Biochemist: The target is an S24 family peptidase from Gammaproteobacteria.

Target sequence: MTLKAHRVPVDYGMDGYVPVISWVAAGSFSDVMPVTIDDVIDWIPRPQHLSKRAFGLIIQGRSMWPEFKPDEIIYVEPEISPWDLKDGDLVVIHCTDDKQATFKQLIMGNGPEDMYLKPLNPDWPDQKIVPMGECMLVGIVDSKVTRYR

Starting antibody Fv, numbered sequentially along each chain: VH: EVQLQESGPSLVKPSQTLSLTCSVTGDSLTIESLSWIRKFPGNKLEYMGYIKSDDKIYYHPSLKSRISITRDTSKNQHYLQLSSVTTEDTATYYCANYLMSYWGEGTLVTVSA VL: DIVLTQSPATLSVTPGDSVSLSCRASQSVYKFLHWYQQKSHESPRLLIKYASYSESGIPSRFSGSGSGTDFTLSINSVETEDFGMYFCQQGWQQSQTFGGGTKLEIK

All structures and binding effects here are computed predictions, not measurements.

In the first trial, what consequence does VL Y30->D have for binding?

Structural biologist: Predicted binding becomes far weaker. The CDR-L1 tyrosine rests against target P112 and G133, whereas aspartate finds no lasting partner. The binder shifts, and VH K52 loses its hydrogen bond to the target E79 backbone. A short, charged side chain probably suits this nonpolar patch poorly.

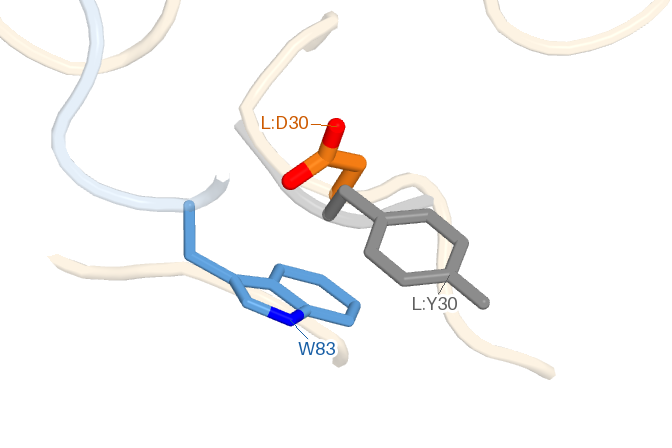
VL Y30->D is shown with target W83, the old binder overlaid on the new pose, with the old side chain gray, the new orange and target residues blue. These views use one predicted model apiece and draw its polar contacts as dashes; some don't hold up in repeat predictions, and the text doesn't count them.

Biochemist: Does VH Y50->L undermine what the starting design does well?

Structural biologist: Yes, the prediction is far worse. This CDR-H2 tyrosine both packs against and hydrogen-bonds to target W83. Leucine does neither, and the VH K52 bond to target E79 disappears again. Hydrophobicity alone seems insufficient here.

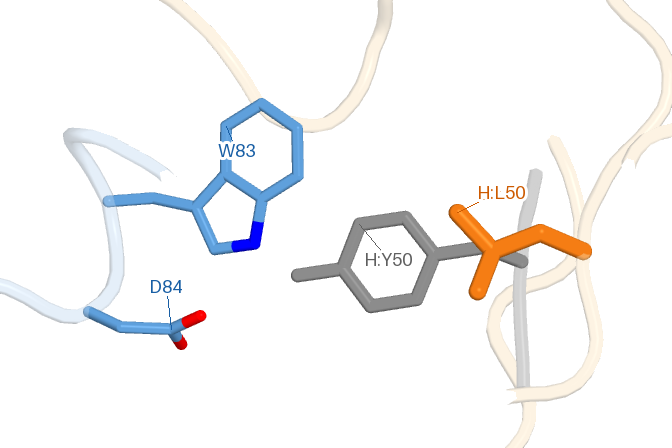
VH Y50->L is shown with target W83 and D84.

Biochemist: If the binder carried VH T30->E/S33->R/S53->N and VL Y53->L, would binding get stronger?

Structural biologist: No, it is predicted to weaken greatly. VH R33 loses serine's hydrogen bond to target E79. VL L53 still touches target M136 but gives up the bonds to target H94 and T96, and the pose shifts. VH positions 30 and 53 only graze the target beforehand, so the lost bonds are likelier causes, though no replacement is isolated.

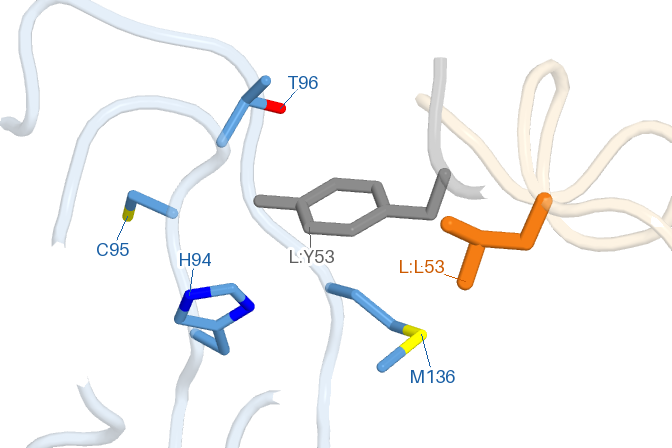
VL Y53->L is shown with target H94, T96 and M136.

Biochemist: With VH K52->N, does the binder become less sticky?

Structural biologist: Yes, far less in the prediction. The CDR-H2 lysine forms a salt bridge with target D84 and a hydrogen bond to the target E79 backbone. The variant cannot be placed reliably, but asparagine presumably lacks the reach and charge to do the same.

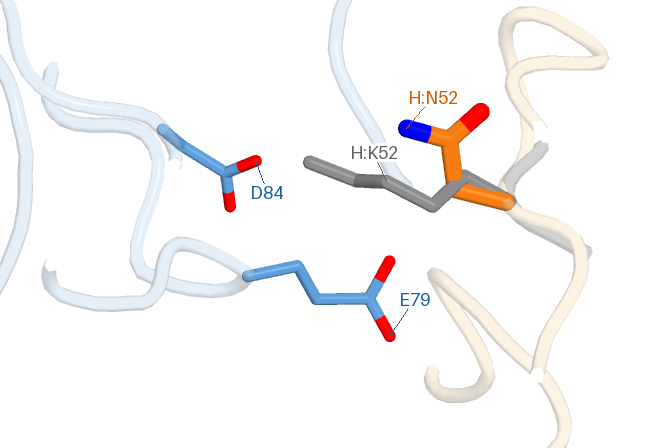
VH K52->N is overlaid on the earlier pose beside target E79 and D84.

Biochemist: What does VH L29->A do to binding?

Structural biologist: Predicted binding is about unchanged, so the starting design stays. The CDR-H1 leucine leans on target K52, while alanine makes no stable contact, suggesting that this packing contributes little.

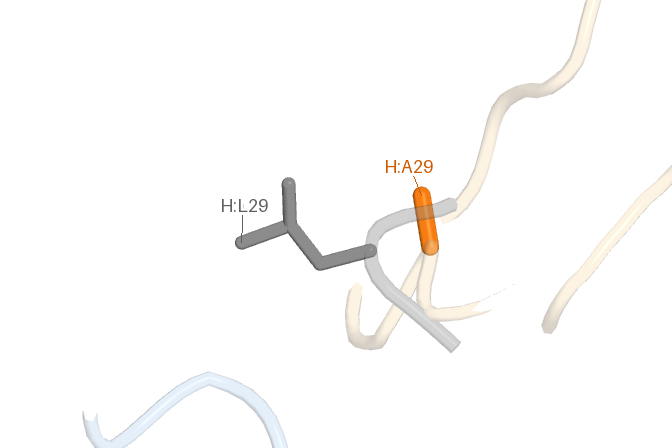
VH L29->A is shown with the old binder overlaid on the new pose.

Biochemist: Does VH L99->H undermine the existing interface?

Structural biologist: No, it builds on it, improving predicted binding, and becomes the best design so far. In CDR-H3, histidine keeps leucine's packing against target D31 and adds a hydrogen bond to the target P78 backbone. A polar ring probably suits this acidic neighborhood better, even though VL W92 loses touch with target M115.

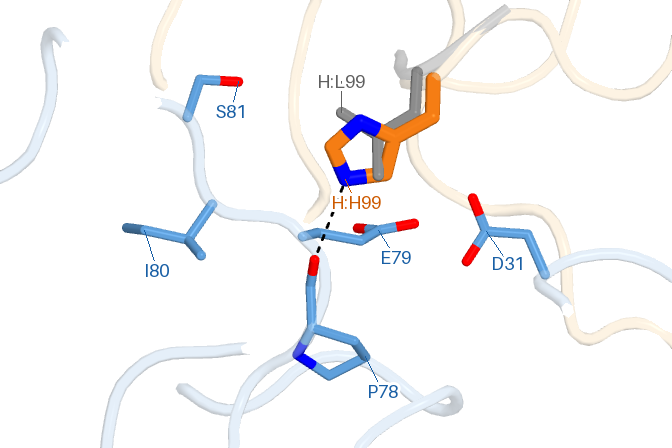
VH L99->H is shown with target D31 and P78 through S81.

Biochemist: If that design also carried VH S28->V/L29->S and VL Y53->F/Q94->E, would it bind more strongly?

Structural biologist: No, computed binding falls sharply, leaving no trustworthy pose. Beforehand, both VH residues only brush the target, VL Q94 lies against target W83, and VL Y53 hydrogen-bonds to the backbone of target H94 and T96. Losing the tyrosine hydroxyl may matter, but the contacts cannot settle the cause.

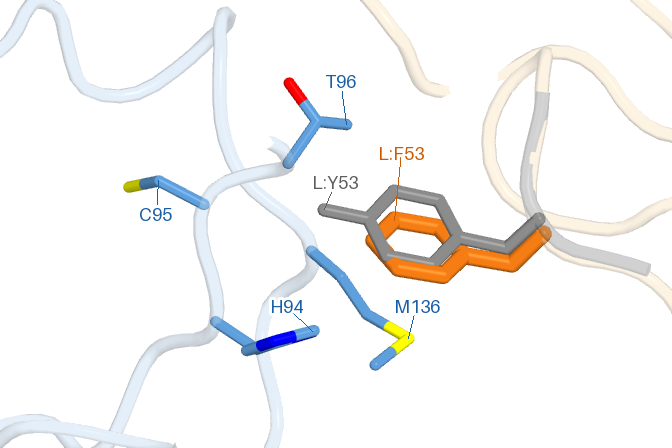
VL Y53->F is overlaid on the earlier pose beside target H94, T96 and M136.

Biochemist: Is the binder less sticky with VH D54->G/Y98->F/S101->P and VL Y53->F?

Structural biologist: Yes, it is predicted to be less sticky. Without hydroxyls, VH F98 loses the hydrogen bond to target S81, and VL F53 loses those to target H94 and T96, though its ring still packs there. VH P101 settles against target V32, while VH position 54 stays unengaged. VH H99 trades its bond to target P78 for one to target D31, and VH S53 bonds to target E79, but these gains apparently fall short.

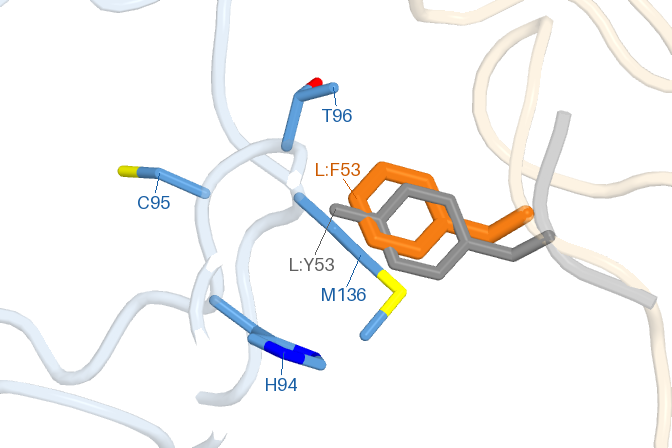
VL Y53->F is shown with target H94, C95, T96 and M136.

Biochemist: What consequence do VH T30->R/E32->G/Y98->L and VL Q94->S have?

Structural biologist: Modelled binding becomes weaker. VH G32 gives up glutamate's packing and backbone hydrogen bond with target K52. VH L98 still meets target E79 but no longer bonds to target S81. VH R30 and VL S94 preserve contact with target Y12 and W83, respectively, so the other replacements look more suspect.

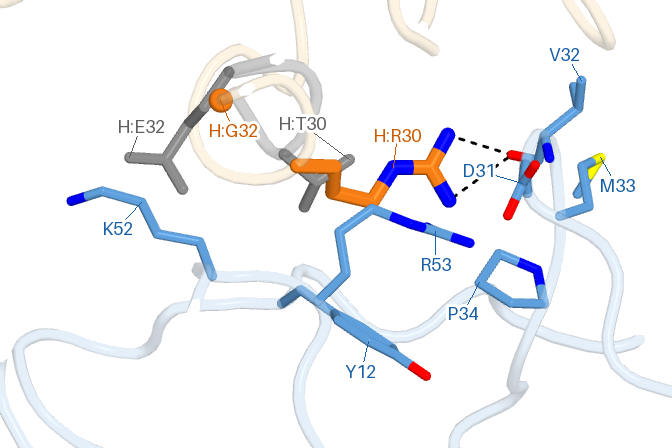
VH T30->R/E32->G is shown with target Y12, P34, K52 and R53.

Biochemist: Do VH S53->Y and VL Y30->I/K31->N/Q94->E undermine the best design so far?

Structural biologist: No, they improve predicted binding, and all are carried forward. Where serine hardly reaches the target, VH Y53 spreads across target L50, S51, E77 and E79. VL I30 loses a backbone bond to target E113 but offers nonpolar packing to target P112 and M115. VL N31 leaves target E134 and hydrogen-bonds to the backbone of target G133 and C135, while VL E94 stays against target W83. Elsewhere, VH K56 gains a salt bridge with target D84. A closer fit plausibly helps, but no single replacement can take the credit.

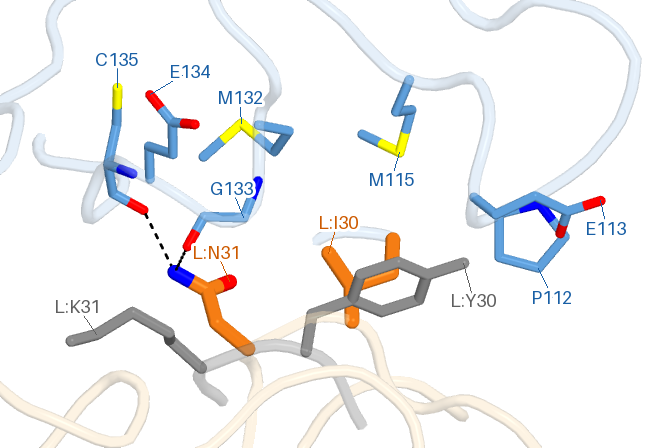
VL Y30->I/K31->N is shown with target P112, M115, G133 and C135.

Biochemist: Would adding VH S28->T to this new design strengthen binding?

Structural biologist: No, it is expected to stay about the same, so serine remains. This CDR-H1 residue skims target D11, and the similar threonine only skims target V10 and D11. New packing between VH T30 and target Y12 brings no evident benefit.

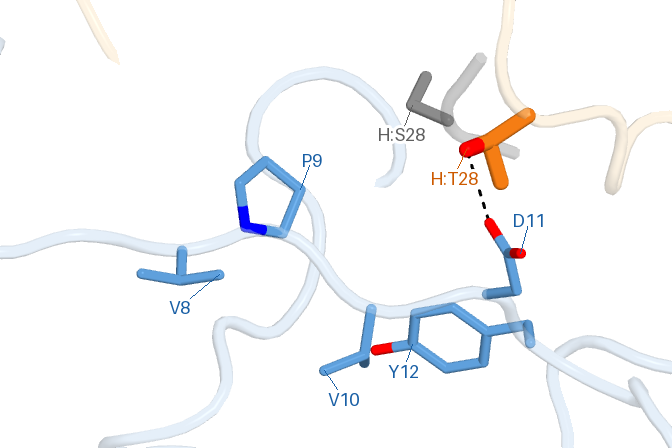
VH S28->T is shown with target V8 through Y12.

Biochemist: With VH K52->A/K56->Y and VL N31->T/Y53->I, does the binder lose stickiness?

Structural biologist: Yes, the predicted loss is large, and no dependable pose emerges. Both VH lysines pair with target D84, and neither replacement is charged. VL N31 and VL Y53 hydrogen-bond to the target backbone around G133 and H94. Removing so many polar partners together probably explains the result.

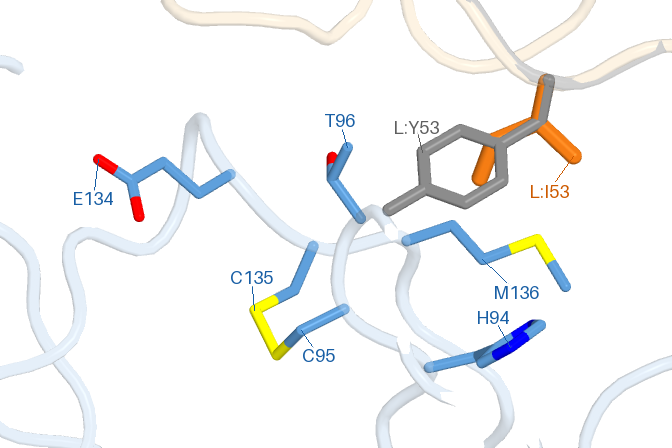
VL Y53->I is overlaid on the earlier pose beside target H94, T96, E134 and M136.

Biochemist: How do VH S33->K and VL K49->Y/S56->Y/Q96->L affect binding?

Structural biologist: Predicted binding becomes far weaker, with the new contacts uncertain. Beforehand, VH S33 bonds to target E79, framework residue VL K49 touches target M136, and VL S56 and VL Q96 meet target M33 and W83, respectively. The bulkier replacements may crowd the interface.

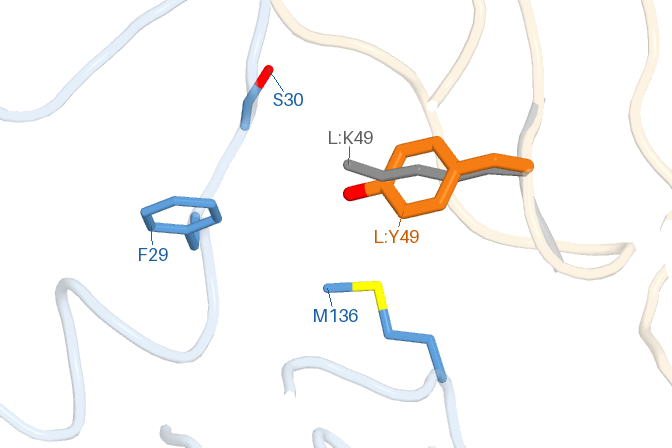
VL K49->Y is overlaid on the earlier pose beside target F29, S30 and M136.

Biochemist: Do VH Y50->P/Y98->P and VL F32->I/E94->V undermine the best design so far?

Structural biologist: Yes, severely in the prediction, which gives no reliable pose. The replacements remove the tyrosines that bond to target W83 and S81, the phenylalanine against target P82 and M132, and the glutamate beside target W83. The prolines may also distort the binder's backbone.

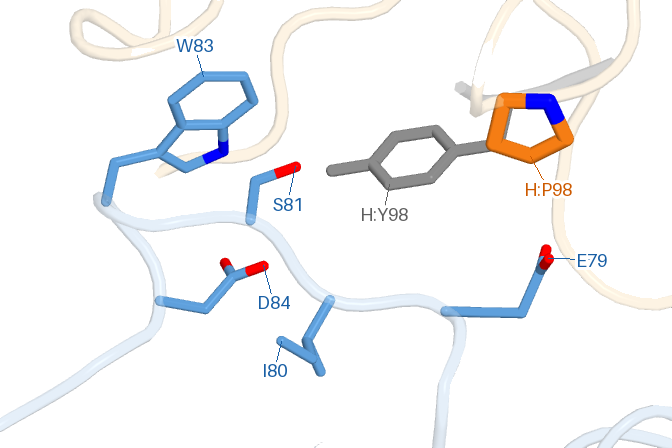
VH Y98->P is overlaid on the earlier pose beside target E79, S81, W83 and D84.

Biochemist: If the binder carried VH S33->R and VL N31->H/F32->V/Y50->V, would binding get stronger?

Structural biologist: No, it is predicted to weaken greatly, and its placement is unresolved. Valines probably cannot match the rings of VL F32 on target P82 and M132, or VL Y50 on target M136 and L137. The hydrogen bonds from VH S33 to target E79 and from VL N31 to target G133 and C135 are also at risk.

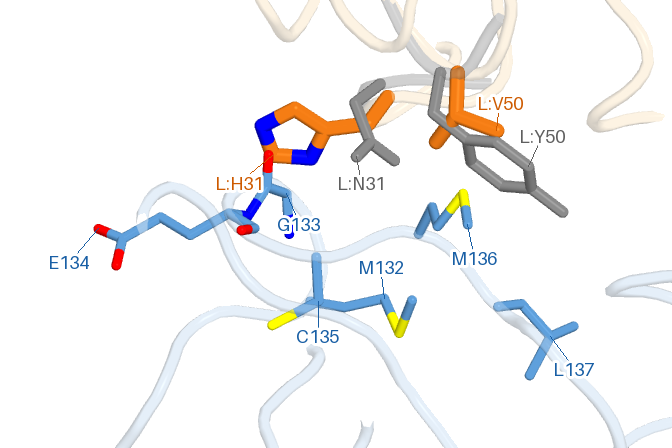
VL N31->H/Y50->V is overlaid on the earlier pose beside target M132 through L137.

Biochemist: Which design is best overall?

Structural biologist: The one carrying VH S53->Y/L99->H and VL Y30->I/K31->N/Q94->E, which is predicted to bind far better than the start.

Final sequence: VH: EVQLQESGPSLVKPSQTLSLTCSVTGDSLTIESLSWIRKFPGNKLEYMGYIKYDDKIYYHPSLKSRISITRDTSKNQHYLQLSSVTTEDTATYYCANYHMSYWGEGTLVTVSA VL: DIVLTQSPATLSVTPGDSVSLSCRASQSVINFLHWYQQKSHESPRLLIKYASYSESGIPSRFSGSGSGTDFTLSINSVETEDFGMYFCQQGWQESQTFGGGTKLEIK

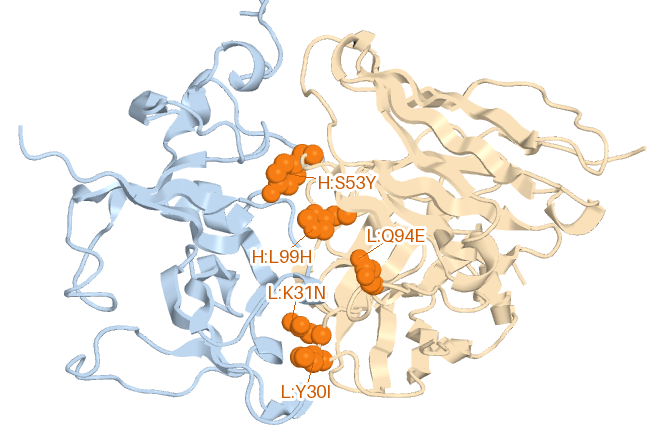
The final complex is shown with the target pale blue, the binder pale orange and the changed side chains as orange spheres.

Biochemist: What does this target want from a binder?

Structural biologist: The predictions favor a polar and aromatic grip on target P78 through D84. Single replacements support VH Y50 against target W83, positively charged VH K52 beside target D84, and hydrogen-bonding VH H99. Near target P112, VL position 30 appears to need nonpolar bulk.

Less certainly, grouped replacements favor a small polar residue at VH 33, tyrosines at VH 53, VH 98 and VL 53, asparagine at VL 31, and rings at VL 32 and VL 50. VH 28 and VH 29 tolerate modest changes. The predictions argue against aspartate at VL 30, leucine at VH 50 and asparagine at VH 52, and probably against long basic residues at VH 33 or stripping the hydroxyls from hydrogen-bonding tyrosines.